A phenylalanine on the N-terminal helix of Hfq, the bacterial RNA chaperone, lay at the center of the site in this study. Around it were the helix's other side chains, a nearby strand and the beginning of the C-terminal tail. The binder was a 126-residue nanobody, numbered here sequentially and not by an antibody convention.

Target sequence: MGKAINLQDMFLNQVRKEGIGVTIYLMNSVQLRGLVRGFDAFTVLLDTPGKPTQLVYKHAVASIVPSRPIGGGRGHDEHPEEHQTEE

Starting nanobody: QVQLQESGGGLVAAGGSLRLSCAASGNIRDFLLMGWYRQAPGKERELVASIFGTGGANYADSVKGRFTISRDNAKNTVYLAMASLKPEDTAVYYCAAYSSGGGSGTFNFRKQKIYWGQGTQVTVSS

Predicted structure:
């Protein structure tokens, strides 16, 4: 519980929480697009409009590209140095 | 190769304040996330606060309202302002930086890397 961040889980949780669409690039060059609905230690649930929810194994994932930068989505400014920070 | 250097630790009375600094050798905008961890003797290291490259901050429940994480891109430095310090805040504080491995916001599951500083001691006397 108080250990170092699992970076994969932190990233997946952030895109899920912010509702940011992602493109998942698989190791076999397949691309999947959608919203992350959930994940566990081994899998990611990806939801694509008009299609059944897909279960994607983490070991098959090469990279993930979010449709917009993560971590700014609490409704405020993405330029912390140039604008008043409201947290 | 990224290097992180913490400073600002020390001995402080309960109720006091300290500001920790973490200077990075690389451009801190290039990290997905930077943060502060702490480890008290005999305890597991725990996340205290983190800040995304985009500025969003997160805090452990135990420090919410007392600690503030911030960044200064011009000085390539991340700060942890600690107020209302308690004896249970006594720990070695470590700066960490998280590379996503893919640049430009891409998260590369195969090339992610975490960089750690050496730690700075914070001791809060009762």
């Amino acid at each position: 519980m108080g250990k170092a961040i699992n970076l994969q889980d932190m990233f997946l949780n952030q895109v899920r929480k912010e509702g940011i669409g992602v493109t998942i690039y698989l190791m076999n060059s397949v691309q999947l697009r959608g919203l992350v609905r959930g994940f566990d230690a081994f899998t990611v649930l990806l939801d694509t409009p008009g299609k059944p929810t897909q279960l994607v194994y983490k070991h098959a994932v090469a990279s993930i590209v979010p449709s917009r930068p993560i971590g700014g989505g609490r409704g405020h400014d993405e330029h912390p140095e140039e604008h008043q920070t409201e947290e | 190769q990224v290097q992180l250097q913490e400073s600002g630790g020390g001995l402080v009375a309960a109720g006091g304040s300290l500001r920790l600094s973490c200077a990075a050798s690389g451009n801190i905008r290039d990290f997905l996330l930077m943060g502060w961890y702490r480890q008290a003797p005999g305890k597991e290291r725990e996340l205290v606060a983190s800040i995304f490259g985009t500025g969003g901050a997160n805090y452990a429940d135990s420090v919410k309202g007392r600690f503030t994480i911030s960044r200064d891109n011009a000085k390539n430095t991340v700060y942890l302002a600690m107020a209302s310090l308690k004896p249970e805040d006594t720990a070695v504080y470590y700066c960490a930086a998280y590379s996503s491995g893919g640049g430009s916001g891409t998260f590369n599951f195969r090339k992610q890397k975490i960089y750690w500083g050496q730690g700075t001691q914070v001791t809060v006397s009762s």

All structures and binding effects were computed, and only experiment could confirm them.

That phenylalanine was Phe11. In the starting model, nanobody Phe107 in CDR3 lay against it and against Hfq Leu7 and Gln8, while the backbones of nanobody residues 107 and 109 hydrogen-bonded to the target strand at Ile64 and Ala62. CDR2 met the Hfq tail from Ile70 to Gly72, and framework residues covered the target's N-terminus. Every mutation was made in the nanobody, and each variant was compared with its parent, the best design up to that point.

With G56K+Y98R+F109V, predicted affinity fell sharply. No reliable binding mode emerged. In the parent, Gly56 of CDR2 bonded to Hfq Gly71, while in CDR3 Tyr98 covered Hfq Ile5 and Leu7, and Phe109 filled the space among Hfq Gln8, Lys58, Val61 and Ile64. Placing charges near nonpolar surface and shrinking a packed side chain could each have been costly.

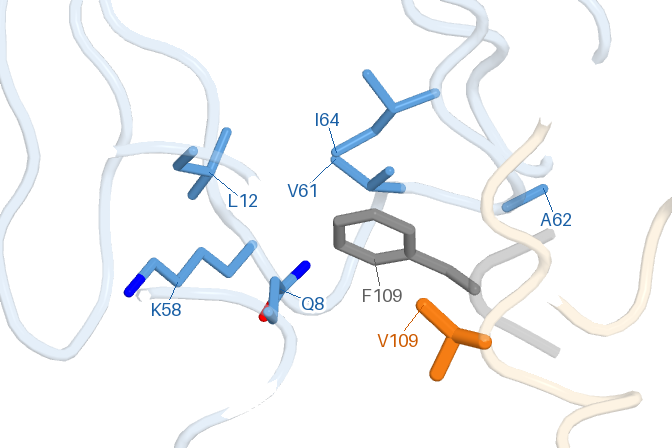
F109V near Hfq Gln8, Lys58, Val61 and Ile64, with the old side chain gray, the new one orange and target residues blue. Only one of the repeated predictions is pictured each time, with dashes for its possible hydrogen bonds; some don't hold up in repeat predictions, and the text doesn't count them.

L32I+L33M left predicted affinity about the same. These CDR1 mutations came with a shift in pose: residue 32 moved from Hfq Ile70 to Phe11, and Met33 settled against Hfq Leu7 and Met10. Nanobody Asn58 gained hydrogen bonds to Hfq Gln14 and Lys17, but the framework loosened its hold on Hfq Ala4 and Ile5. Gains and losses apparently balanced, and the parent was kept.

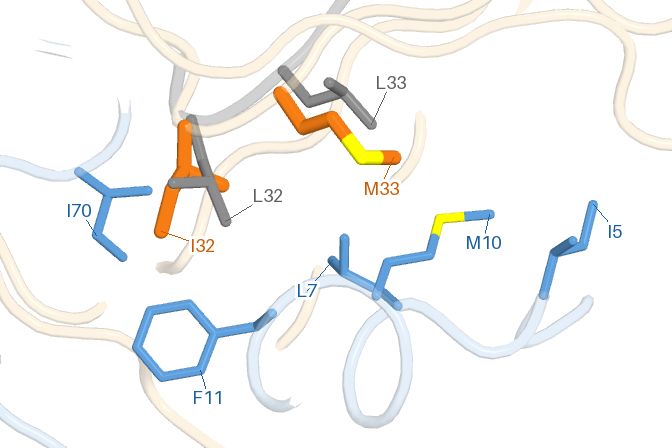
L32I+L33M beside Hfq Leu7, Met10, Phe11 and Ile70.

G56H+Y98W+R110S produced a large decrease in predicted affinity. The complex could not be modelled with confidence. Larger rings at 56 and 98 may have crowded the interface, and serine would struggle to replace CDR3 Arg110, which had rested on Hfq Met27 and His59 and bonded to the backbone of His59 and Val61. The three effects could not be separated.

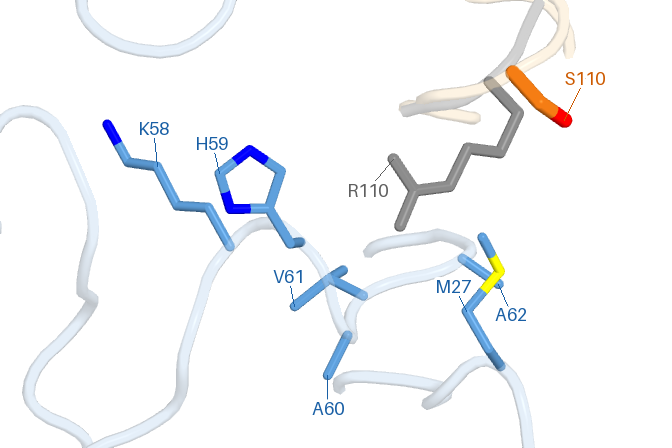
R110S near Hfq Met27, His59 and Val61.

T106S had no appreciable effect on predicted affinity. Thr106 in CDR3 had leaned on Hfq Val65, whereas serine, lacking the methyl group, only grazed Val65 and Ile64. That small nonpolar contact seemed to contribute little, and threonine stayed.

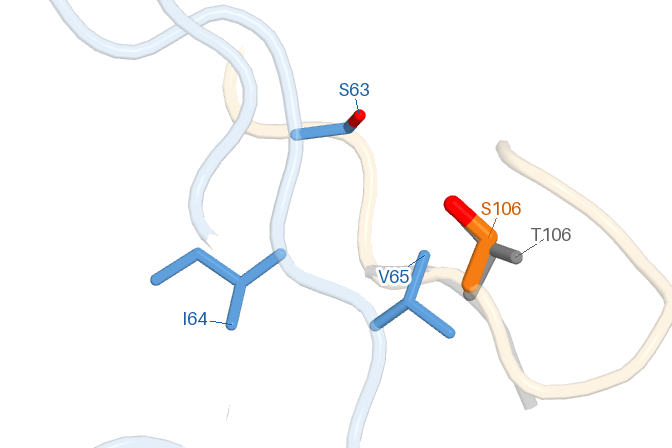
T106S alongside Hfq Ile64 and Val65.

F107L raised predicted affinity. Leucine kept the phenylalanine's contacts with Hfq Leu7, Gln8 and Phe11, as well as its backbone hydrogen bond to Ile64. Since the partners were unchanged, they did not explain the gain, although a smaller aliphatic side chain may have fitted more comfortably between helix and strand. This variant became the parent.

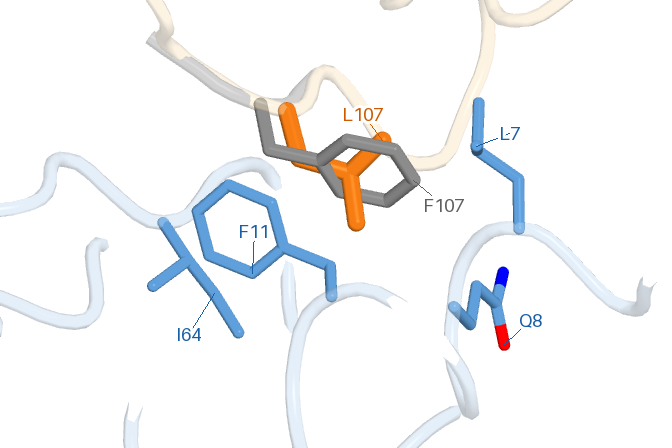
F107L among Hfq Leu7, Gln8, Phe11 and Ile64.

Predicted affinity decreased with G56V+A57T+L107I. Ile107 touched Hfq Ile64 in place of Leu7. In CDR2, Val56 packed against Hfq Gln14, Ile70 and Gly71 but lacked the glycine's backbone bond, and neighboring Thr54 lost its own bond to Gly71. Residue 57 made no lasting contact in either form. Side chains that branch at the β-carbon restrict the backbone, which may have strained either loop.

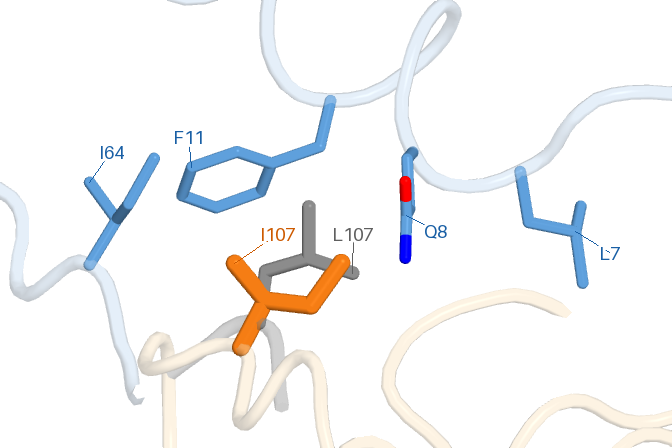
L107I with Hfq Leu7, Gln8, Phe11 and Ile64.

T54G+Q112V was expected to hurt binding. Thr54 in CDR2 had hydrogen-bonded to the backbone of Hfq Ile70, Gly71 and Gly72, whereas glycine held only Ile70, through its main chain. Nanobody Phe52 and Gly56 also let go of Gly71, though Phe52 gained Hfq Phe11. Val112 in CDR3 touched Hfq Leu7, as the glutamine had. The looser grip on the tail may have been a cost that nothing here repaid.

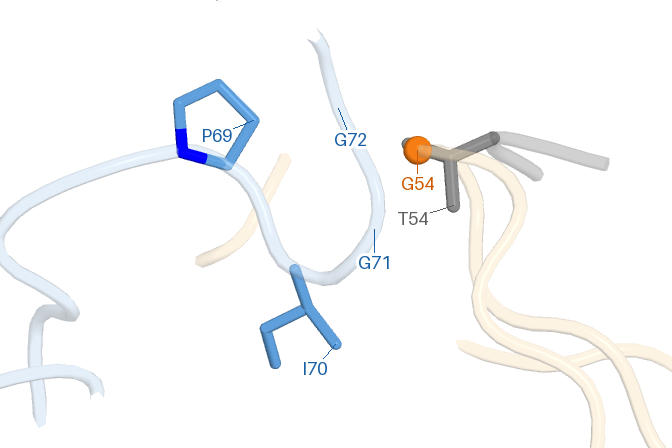
T54G beside the Hfq tail from Pro69 to Gly72.

For T54G+F109M, predicted affinity increased. CDR2 gave up the same tail contacts, but CDR3 now sat differently. Met109 retained packing with Hfq Gln8, Lys58 and Val61, traded Ile64 for Ala62, and added a hydrogen bond from its backbone to Gln8. Nanobody Leu107 took over the contact with Ile64. Because the preceding variant shared T54G, the difference lay in gaining Met109, keeping Gln112, or both. A flexible methionine plausibly adapted to this recess better than a rigid ring. Both mutations were carried forward.

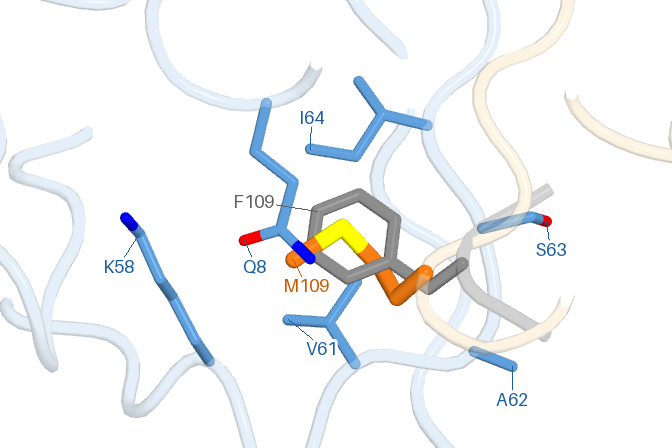
F109M among Hfq Gln8, Lys58, Val61, Ala62 and Ile64.

G56A+R110H made little difference to predicted affinity. Ala56 packed against Hfq Gln14 and Ile70 but lacked the backbone bond that Gly56 now made to Ile70. His110 reached Hfq Met27 and bonded to the backbone of Val61, where this parent's arginine had no stable contact. The added contacts brought no evident net benefit, and neither mutation was adopted.

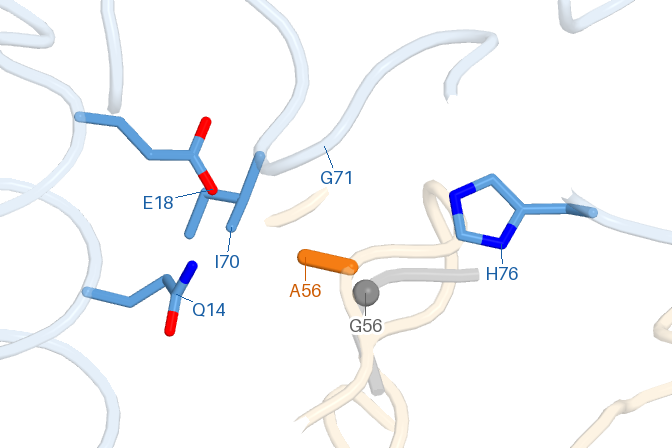
G56A near Hfq Gln14, Ile70 and Gly71.

Predicted affinity rose with G56A+G105Y+Q112V. Gly105 in CDR3 had only brushed Hfq Phe11 and Pro66, but tyrosine extended to Pro69, and aromatic rings often pack well on proline. Ala56 lay against Hfq Gln14, Ile70 and Gly71, this time keeping the backbone bond to Ile70. Val112 remained on Hfq Leu7, and nanobody Tyr98 gained a bond to the backbone of Hfq Ile5. Tyrosine was an attractive explanation, but its effect was not isolated. All three mutations passed into the new parent.

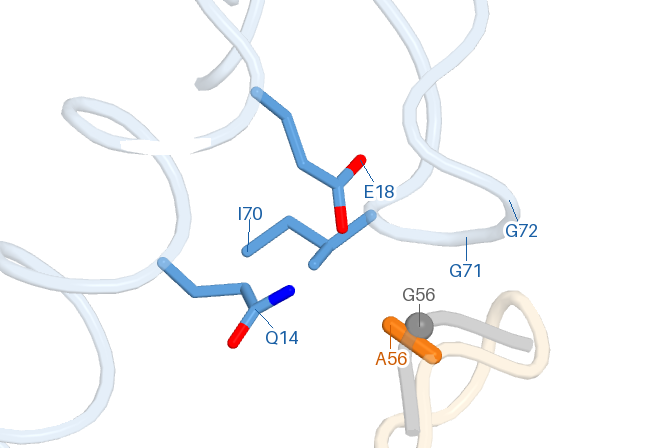
G56A with Hfq Gln14, Ile70 and Gly71.

L107I on its own lowered predicted affinity. Isoleucine preserved the contacts with Hfq Leu7, Gln8 and Phe11 and even added packing on Ile64. Elsewhere, however, nanobody Met109 lost Hfq Lys58, Arg110 lost its bond to Hfq Val61, and Ala56 lost its bond to Hfq Ile70. Leucine and isoleucine are isomers, so shape was the likely cause: branching next to the backbone may have displaced the loop along the strand.

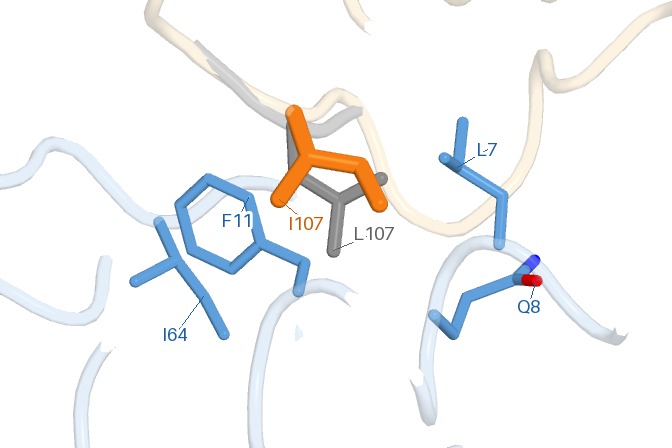
L107I between Hfq Leu7, Gln8, Phe11 and Ile64.

L33I+Y98L+N108G was expected to hurt binding badly. Ile33 spread from Hfq Leu7 to Met10 and Phe11, but Leu98 kept only Hfq Leu7, giving up the tyrosine's packing and hydrogen bond at Ile5. Nanobody Leu32 also left Leu7, and Ala56 left Hfq Gln14. Residue 108 scarcely met Hfq Ala62 and Ser63 before or after. Losing the Ile5 anchor or loosening CDR3 with a glycine could have outweighed the new packing.

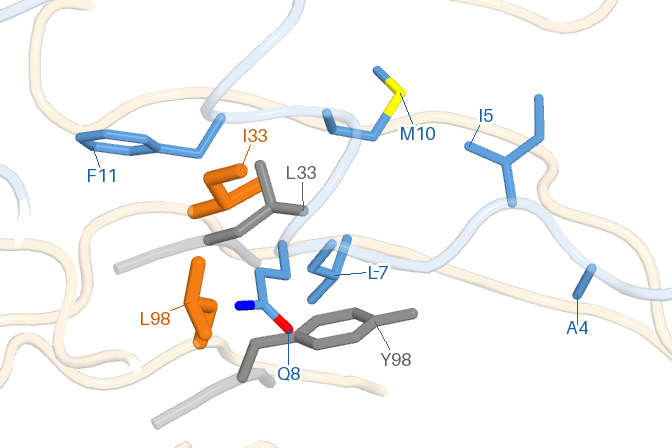
L33I+Y98L near Hfq Ile5, Leu7, Met10 and Phe11.

Y105P+L107M brought a steep fall in predicted affinity. Pro105 touched Hfq Pro66 instead of Pro69, while Met107 kept all of leucine's partners. Nanobody Gly55 and Ala56 lost their backbone bonds to Hfq Ile70, and Leu32 came away from Hfq Phe11. Proline removes the aromatic ring and constrains the loop, which may have unsettled the tail, although methionine could have shared the cost.

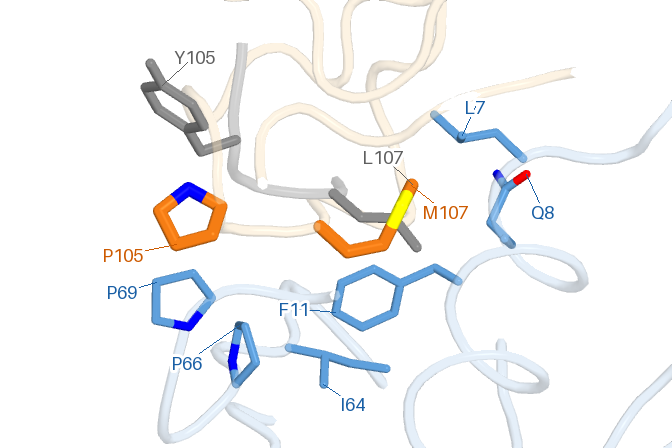
Y105P+L107M with Hfq Leu7, Phe11, Ile64, Pro66 and Pro69.

With G54S+N108S, predicted affinity decreased greatly. Ser54 packed against Hfq Pro69 and Ile70 and bonded to the Ile70 backbone, but the main-chain bonds from nanobody residues 54 to 56 disappeared, as did the contact of Ala56 with Hfq Gln14. This arrangement of CDR2 may have depended on glycine's conformational freedom. Residue 108 remained peripheral, though an effect on CDR3 shape could not be excluded.

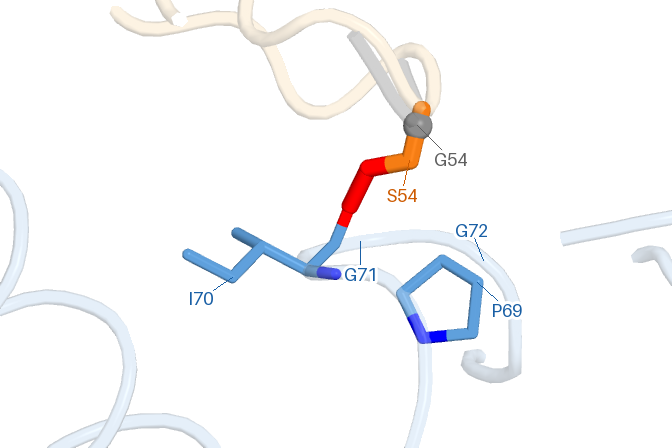
G54S next to Hfq Pro69, Ile70 and Gly71.

Predicted affinity fell far below the parent's with L107R+M109R. No dependable pose was found. Leu107 and Met109 had supplied nonpolar packing around Hfq Leu7, Phe11 and Val61. Arginines there would probably have had to bury their charges, one of them close to the like charge of Hfq Lys58.

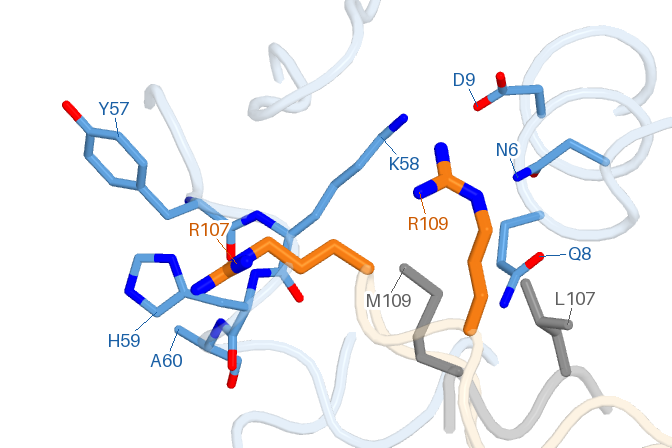
L107R+M109R laid onto the parent's pose, near Hfq Gln8, Lys58 and His59.

K113T decreased predicted affinity. Neither lysine nor threonine at this CDR3 position made steady contact with Hfq, so the interface offered no explanation. An indirect effect on loop conformation or overall charge was possible.

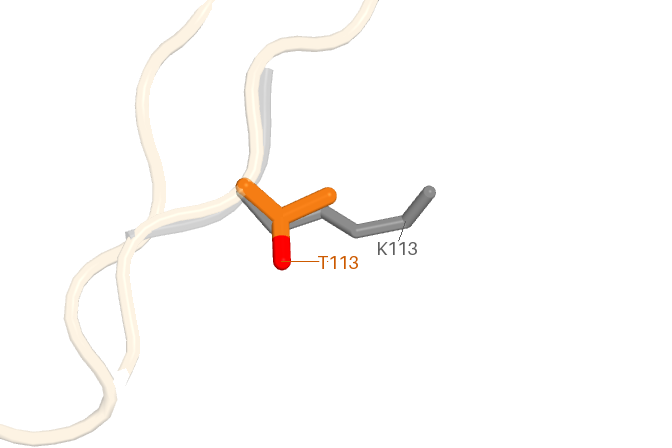
K113T, with no Hfq residue close enough to be drawn.

R29S+R110H was expected to help binding. Residue 29 in CDR1 stayed clear of the target. Arg110 in this parent touched Hfq Met27 and bonded to the backbone of His59 and Val61. Histidine kept Met27 and Val61, packed against His59 and bonded to the backbone of Lys58. Nanobody Tyr105 also gained Hfq Pro66, while Met109 lost some packing on Hfq Ala62. A compact polar ring may have suited this patch, but R110H had earlier appeared in a neutral variant, so the new background or R29S may have mattered. Both mutations were retained.

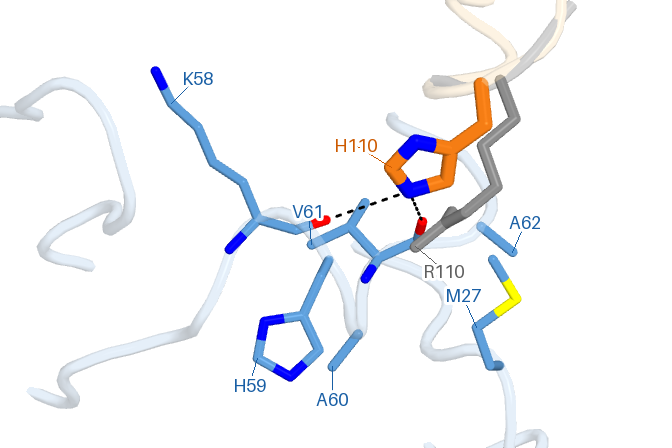
R110H near Hfq Met27, Lys58, His59 and Val61.

Y105W+L107N+V112S caused a large fall in predicted affinity. The model no longer settled on a credible complex. The parent's Tyr105 had lain along Hfq Val65, Pro66, Arg68 and Pro69 and bonded to the Pro66 backbone, a fit that bulkier tryptophan might not reproduce. Asn107 and Ser112 also put polar groups where leucine and valine had covered Hfq Leu7.

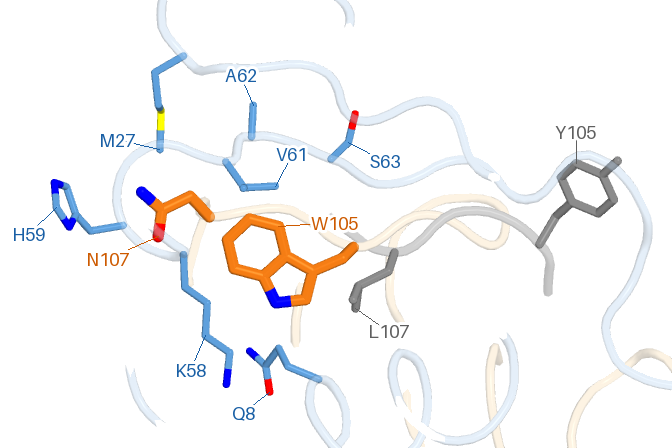
Y105W+L107N laid onto the parent's pose, with Hfq Gln8, Val61, Ala62 and Ser63 among the residues drawn.

The best design overall carried R29S+T54G+G56A+G105Y+F107L+F109M+R110H+Q112V. Its predicted affinity was far higher than that of the starting nanobody, and its interface was modelled with confidence.

Final nanobody: QVQLQESGGGLVAAGGSLRLSCAASGNISDFLLMGWYRQAPGKERELVASIFGGGAANYADSVKGRFTISRDNAKNTVYLAMASLKPEDTAVYYCAAYSSGGGSYTLNMHKVKIYWGQGTQVTVSS

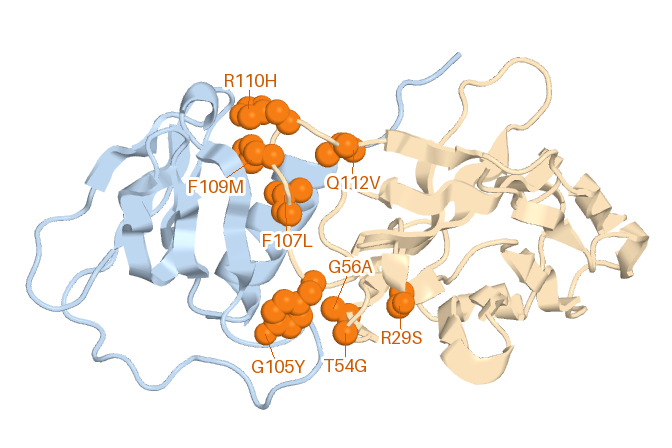
The final complex, with Hfq pale blue, the nanobody pale orange and side chains that differ from the start as orange spheres.

The predictions favored a binder that covered Hfq Leu7 and Phe11 with nonpolar side chains while hydrogen-bonding to the backbone of the strand and tail. The clearest preference was at nanobody position 107, where leucine outperformed both phenylalanine and isoleucine in single mutations. Support for the other choices came from combinations: flexible Met109 between Hfq Gln8, Lys58 and Val61; compact, polar His110 at Hfq Met27 and His59; aromatic Tyr105 along the Hfq prolines; and Tyr98 bonded to Hfq Ile5. In CDR2, small residues at 54 to 56 presented their backbone to Hfq Ile70, beside nanobody Phe52 on the target helix.

The same predictions argued against β-branching at 107 and, less directly, against charged or polar side chains at 107 and 109, replacing Tyr98 or Tyr105, and bulky residues at 56. Lys113 was best left in place despite lying outside the interface. Extra contacts alone did not ensure higher predicted affinity, and several variants that added packing fared worse when backbone hydrogen bonds were lost along the way.